Mutating an antibody Fv against a Eubacteriales N-acetyltransferase

The target is an N-acetyltransferase from Eubacteriales: MIREFHKDELDAVMQLWMNAITKAHPFIPREHWLNQYRIVRNEHLSMAKTFVYGEHGRLKGFVSILEGSFIAALFVDADNWNHGIGTKLIEWCQKKYPHLEVNVYKKSENTVHFYTKHGFVVERELTNSDTCEQELFMTWKKD

The starting Fv, with VH and VL each numbered sequentially: VH: QVQLVQSGAEVKKPGASVKVSCKASGYFFSNIAIHWVRQAPGQGLEWMGYIDIKDGDTKYNEKFKGKATMTSDTSASTAYMELSSLRSDDTAVYYCARPLTYGSPFNYWGQGTTVTVSS VL: DIVMTQSPSTLSASVGDRVTITCKASQSIKKQLAWYQQKPGKAPKLLISDADILRKGVPSRFSGSGSGTEFTLTISSLQPDDFATYFCQQFKSFPWTFGQGTKLEIK

The two are predicted to dock like this:
């Protein structure tokens, strides 16, 4: 079931975020994500509209949309990868929004493939000034 | 929610200096870099540079090196731009602006600060 | 520096007209071009990013196209609210640069 995030789920969302983002980005030191933790918890989630995927009271994934188009986060619990939860989240967003945008690290090849599979196209490549890693700006528009 | 609020209009004599402020409020995703853009009366827009509020890192358009000095106060979420040795051709509206995410164009703009330099 | 050249500098048109404004870069900027609208006494407003991506809340009568060195902004049916000055901006290389602007006036 996909529904709006409740603030009492904050600790669960943050734990899912930390576990998923570090596993998906082994080329970025874990310390970078620890330094970002407070910003994501205190600022990012309050600025974005966040939707969660849960089953039987357990949070298995979430997506955060900023400014009605920018995917600030889309993460699935690592134990539930390859069960179609990411697809359910992105397709749900594609029903609600006329277009979507995302930045993805170029080295996160599975993530790039995931967005490409769902109709996103690469618009440009940029360097993240904090990590010095290459990112792709990808977009999708509803037909 | 996201706002950039600039200090008020300034009238200065040639040779003086002026310091314009830009306070960022609301929550921002990821890095905070505040850009400065100038618009002389009846003219187009000129990019002056940026400052990252978190660590004070700057990049200047070469045209404005020696004229503009950008600083920040991280605890106040405020960027500053000081213009030195003012001349009449420094008369302009000065905007602060911010992209939604790094490497993108300006989603958020301050209201502008009019600086008038006259004798 | 990448020079951005807009044409025309001034465009006179009537409500309901289709208008096109062009922007030429002195070297390839791929698709890293934005369009802004500015009304007198106001800050610029972002309309389009990456040549053809319409910002949320911008009416669908606005569209952008182009890649490389030539870009267009099109307004399919002018409304009274659309009379303003329009700027293109490249964000591929520092210093970021703007076109000189196109003033869209009521005929």
């Amino acid at each position: 079931m996909i529904r709006e995030f409740h603030k009492d789920e904050l600790d669960a969302v943050m734990q899912l975020w930390m576990n998923a983002i570090t596993k998906a980005h082994p080329f970025i030191p874990r310390e970078h994500w620890l330094n970002q933790y407070r910003i994501v918890r205190n600022e990012h989630l309050s600025m974005a509209k966040t939707f969660v995927y849960g089953e039987h009271g357990r949070l298995k994934g979430f997506v955060s949309i900023l400014e009605g188009s920018f995917i600030a986060a889309l993460f699935v619990d690592a134990d539930n990868w390859n069960h179609g939860i990411g697809t359910k989240l992105i397709e749900w967003c594609q029903k609600k929004y006329p277009h979507l945008e995302v930045n993805v690290y170029k080295k996160s090849e599975n993530t790039v493939h995931f967005y490409t599979k769902h109709g996103f196209v690469v618009e440009r490549e940029l360097t993240n000034s904090d990590t010095c890693e290459q990112e792709l700006f990808m977009t999708w528009k509803k037909d | 929610q996201v706002q950039l609020v600039q200090s008020g209009a300034e009238v200065k004599k040639p040779g003086a200096s002026v310091k314009v402020s830009c306070k960022a409020s609301g929550y921002f995703f990821s890095n905070i870099a505040i850009h400065w853009v100038r618009q002389a009366p009846g003219q187009g827009l000129e990019w002056m540079g940026y400052i990252d509020i978190k660590d004070g890192d700057t990049k200047y358009n070469e045209k404005f090196k020696g004229k503009a000095t950008m600083t920040s106060d991280t605890s106040a979420s405020t960027a500053y731009m000081e213009l030195s040795s003012l001349r009449s051709d420094d008369t302009a509206v000065y905007y602060c602006a911010r992209p939604l995410t790094y490497g993108s164009p300006f989603n958020y703009w301050g209201q502008g600060t009019t600086v008038t330099v006259s004798s | 520096d990448i020079v951005m050249t807009q044409s025309p500098s001034t465009l006179s048109a009537s409500v309901g007209d289709r208008v096109t404004i062009t922007c030429k870069a002195s070297q390839s900027i791929k698709k890293q071009l934005a369009w802004y609208q500015q009304k007198p006494g106001k800050a610029p407003k972002l309309l389009i990013s990456d040549a053809d991506i319409l910002r949320k809340g911008v009416p669908s009568r606005f569209s952008g196209s182009g890649s490389g060195t030539e870009f267009t902004l099109t307004i399919s049916s002018l409304q009274p609210d659309d009379f303003a000055t329009y700027f293109c901006q490249q964000f591929k290389s520092f210093p970021w640069t703007f076109g000189q602007g196109t003033k869209l006036e009521i005929k």

All structures and binding effects described here are computed predictions, not measurements.

Does VH Y108K make a worse binder than the starting design, our first baseline?

Prediction: No, it binds about the same. The CDR-H3 tyrosine lies against target E67 and hydrogen-bonds to it, whereas lysine forms a salt bridge there. One favorable interaction with the carboxylate appears to replace another. The baseline keeps tyrosine.

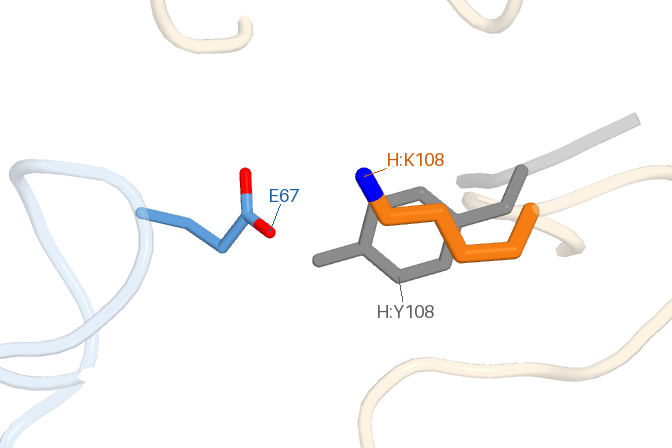
VH Y108K beside target E67, with the old side chain gray, the new one orange and the target residue blue. Here and below, any dashes link polar atoms that lie close in one sampled model; the text follows the consensus of the predictions, so the two can differ.

Is binding lost with VH F28R and VH L100F?

Prediction: Yes, binding declines sharply. In the baseline, VH F28 in CDR-H1 grazes target E43 and M47, while VH L100 in CDR-H3 nestles against target L66, E67 and F70. The mutant cannot be placed reliably. Charge near methionine or crowding by the larger ring could be responsible.

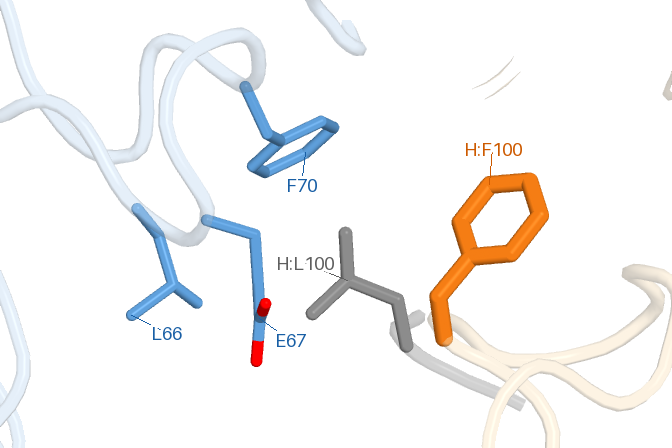
VH L100F overlaid on the baseline pose, with target L66, E67 and F70.

Is VH F28P with VL L54Y likely to harm binding?

Prediction: Yes, it is likely very harmful. VL L54 in CDR-L2 hydrogen-bonds through its backbone to target H99, which tyrosine could in principle also do. Proline removes the ring near target M47 and may distort CDR-H1, but without a dependable pose the cause stays open.

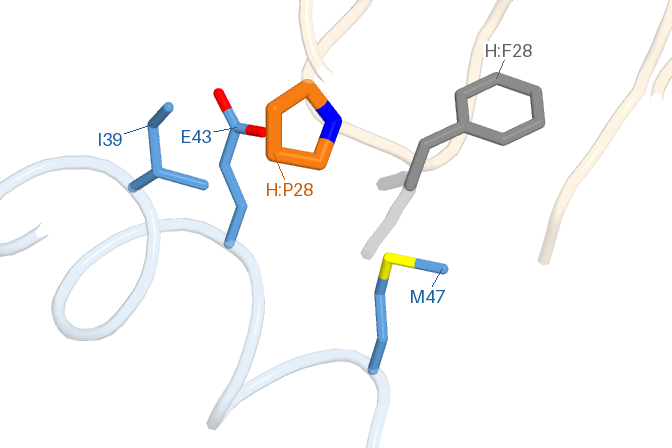
VH F28P overlaid on the baseline pose, with target I39, E43 and M47.

Is the mutant carrying VH F28I, VL I53P and VL L54F a tighter or a looser binder than the baseline?

Prediction: Much looser. VL I53 rests on target E123, F137 and T139, between two residues that bond to the target through their backbones. Proline might disturb this stretch, though the mutant's contacts are uncertain and either other mutation could contribute.

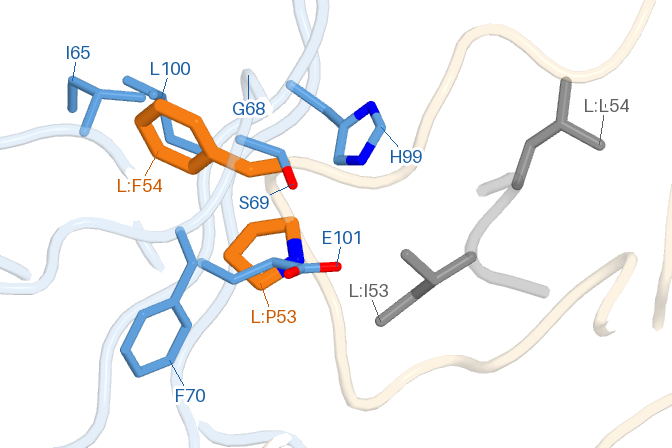
VL I53P and L54F overlaid on the baseline pose, with target residues including G68, H99 and E101.

Up, down or flat: binding after VH G103K, VH Y108R and VL D52Y?

Prediction: Far down. The backbone of VH G103 hydrogen-bonds to target R124, so lysine may bring bulk and like charge too close. The other mutations remove the tyrosine on target E67 and the carboxylate paired with target K141. No trustworthy pose emerges to distinguish these effects.

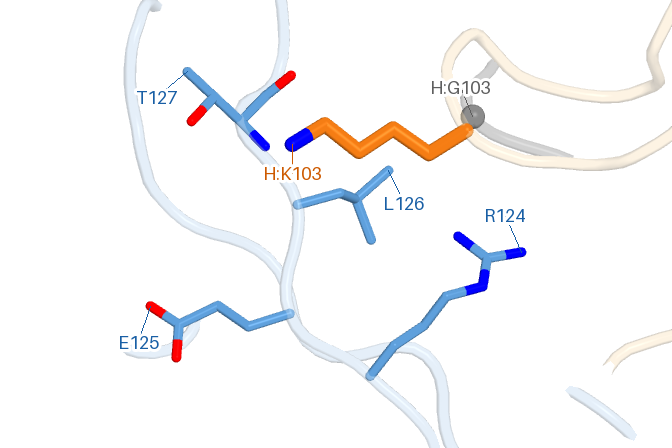
VH G103K overlaid on the baseline pose, with target R124, E125, L126 and T127.

Is binding lower or higher after VH T101E and VL L54P?

Prediction: Much lower. VH T101 sits against target F70 and hydrogen-bonds to target N103. The new arrangement is unresolved, but glutamate may be costly to bury beside that ring, and proline could disrupt the VL backbone bond to target H99.

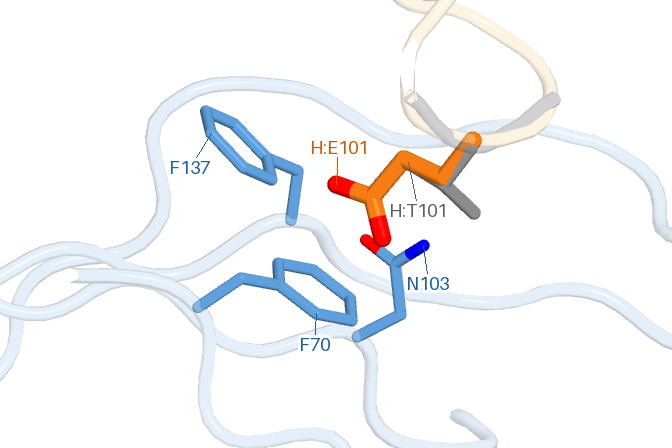
VH T101E overlaid on the baseline pose, with target F70, N103 and F137.

Is the Fv a worse binder after VH G26L and VL D52T?

Prediction: No, it binds better. Leucine brushes target M47, where glycine has no steady contact. Threonine gives up the salt bridge to target K141 but keeps the backbone hydrogen bond, and it removes a negative charge near target E123. That relief may help, although VL D50 now approaches the similarly charged target E101. Neither mutation is tested alone, and both enter the baseline.

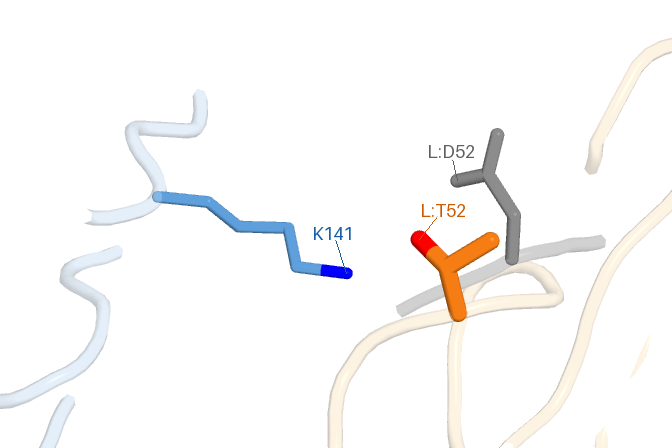
VL D52T beside target K141.

Is binding lost with VH D52Y?

Prediction: Yes, binding falls steeply. This CDR-H2 aspartate only just reaches target S129. The tyrosine mutant has no reliable placement, perhaps because a rigid ring fits poorly beside that target loop.

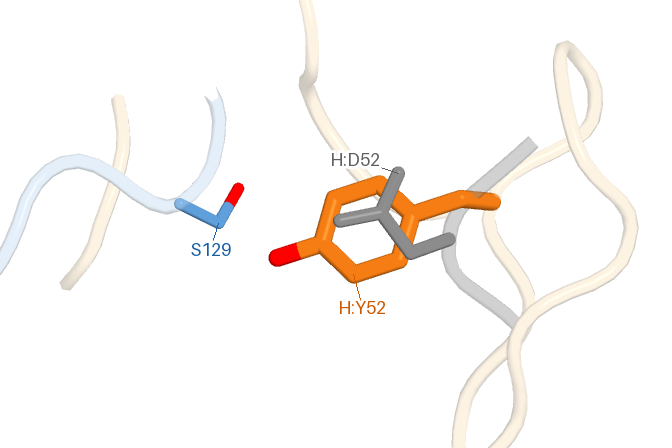
VH D52Y overlaid on the baseline pose, with target S129.

Is VH D52R likely to be harmful?

Prediction: No, likely beneficial. Arginine makes fuller contact with target S129. Nearby, VH S30 gains hydrogen bonds to target Q36 and D130, and VH F29 settles against target F70. A flexible, positive side chain plausibly suits a loop bearing target D130 better than aspartate or tyrosine does. The mutation joins the baseline.

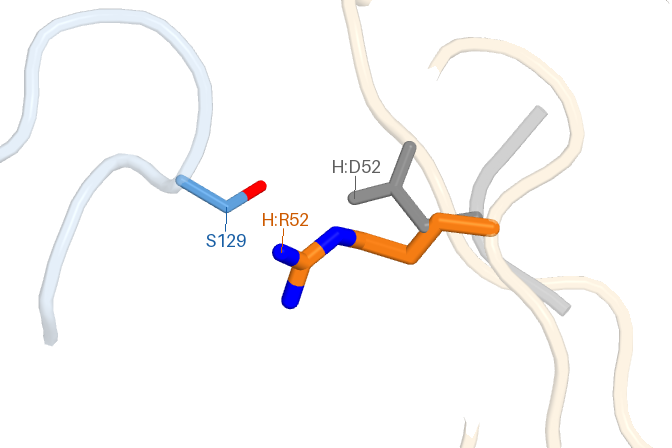
VH D52R beside target S129.

Do VH L26G, VH T101I and VL K56S together give a tighter or a looser binder?

Prediction: Looser. Glycine gives up most of leucine's contact with target M47. Isoleucine touches target F70 and F137 but lacks threonine's hydrogen bond to target N103. Serine trades lysine's packing against target E67 for a bond to its backbone and contact with target G68. VH S30 also loses its bonds to target Q36 and D130. The losses seem to outweigh gains such as a salt bridge from VL K31 to target E123, though no single mutation can be blamed.

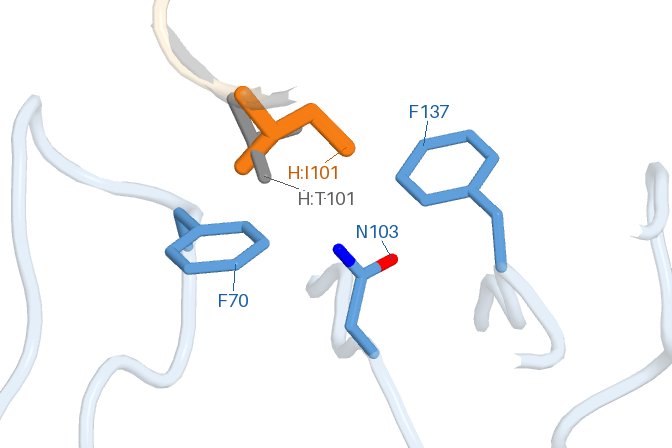
VH T101I with target F70, N103 and F137.

Up, down or flat: binding after VL L54Q?

Prediction: Flat. Leucine and glutamine make the same backbone hydrogen bond to target H99, which probably explains why this exchange matters little. The baseline retains leucine.

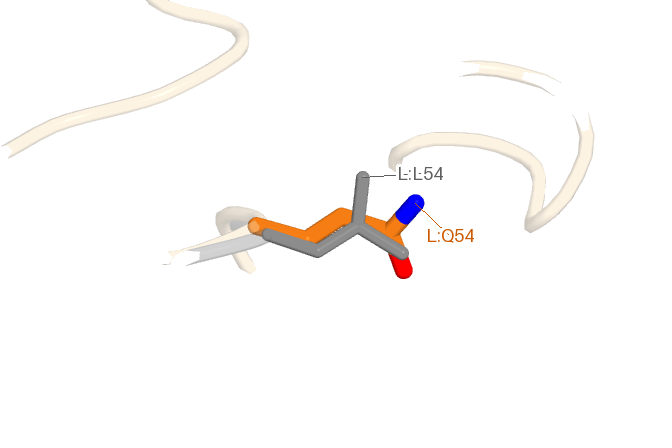
VL L54Q, with no target residue near enough to be drawn.

Is binding lower or higher after VH R52F?

Prediction: Far lower. Arginine lies against target S129, while phenylalanine yields no convincing complex. Both aromatic residues tried here fare badly as single mutations. Since arginine is also large, shape or charge seems more important than size.

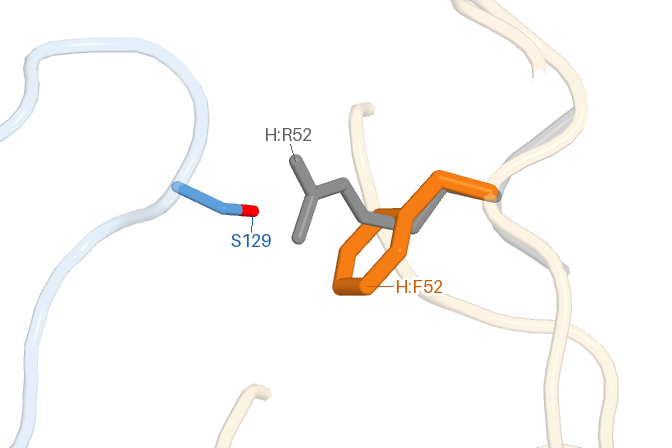
VH R52F overlaid on the baseline pose, with target S129.

Do VH L26G, VH Y102E and VL I53L make a worse binder than the baseline?

Prediction: No, this mutant binds better. VH Y102 lies across target L126 and N128, hydrogen-bonding to the latter. Glutamate instead bonds to both the backbone and side chain of target S129, whose amide and hydroxyl suit a carboxylate. VL L53 keeps the contacts that isoleucine makes in this baseline, with target H99 and E101, while glycine again loosens contact with target M47. Elsewhere, VH F29 gains packing against target H44 and L66, and VH T101 loses its bond to target N103. The glutamate's bonds may explain the gain, but its effect is not isolated. All three mutations are carried forward.

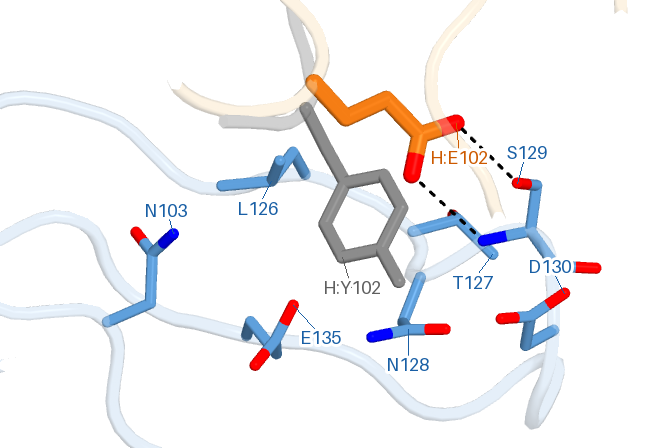
VH Y102E with target residues including L126, N128, S129 and D130.

Is binding lost with VH F28A, VH L100S and VH S104G?

Prediction: Yes, binding drops greatly. In this baseline, VH F28 is seated against target H44, M47 and L66, whereas alanine meets only target E43. Serine loses the hold of VH L100 on target E67 and F70, while VH position 104 skims target R124 either way. The pose shifts, and VH F29 leaves target H44 and L66. Lost hydrophobic packing is the likeliest explanation, and the baseline stands.

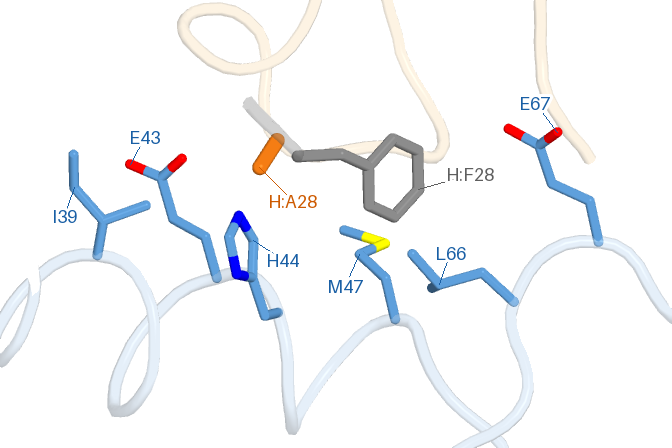
VH F28A with target residues including E43, H44, M47 and L66.

The best design overall carries VH D52R, VH Y102E, VL D52T and VL I53L, and is predicted to bind far better than the start: VH: QVQLVQSGAEVKKPGASVKVSCKASGYFFSNIAIHWVRQAPGQGLEWMGYIRIKDGDTKYNEKFKGKATMTSDTSASTAYMELSSLRSDDTAVYYCARPLTEGSPFNYWGQGTTVTVSS VL: DIVMTQSPSTLSASVGDRVTITCKASQSIKKQLAWYQQKPGKAPKLLISDATLLRKGVPSRFSGSGSGTEFTLTISSLQPDDFATYFCQQFKSFPWTFGQGTKLEIK

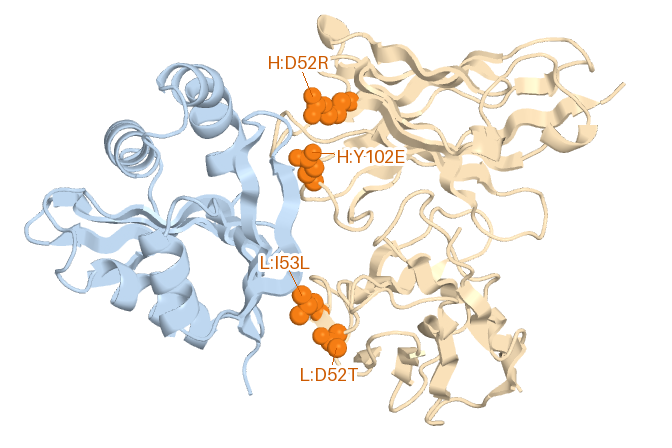
The final complex, with the target pale blue, the Fv pale orange and side chains that differ from the start as orange spheres.

Against this target, the predictions favor hydrophobic packing bordered by polar contacts. Aromatic VH F28 and F29, with aliphatic VH L100, cover target H44, M47, L66 and F70. The target loop at S129 and D130 takes polar partners: arginine at VH 52, glutamate at VH 102, serine at VH 30 and lysine at VH 54. Target E67 accepts either tyrosine or lysine at VH 108. VL D50 and R55 pair with the opposite charges of target R124 and E101, while VL 52 and 54 bond through their backbones, with threonine suiting the former and leucine or glutamine the latter.

The clearest thing to avoid is an aromatic ring at VH 52. Less certainly, since these mutations come only in combinations, the predictions also disfavor replacing VH F28 or L100, adding charge at VH 101 or 103, and putting proline at VL 53 or 54.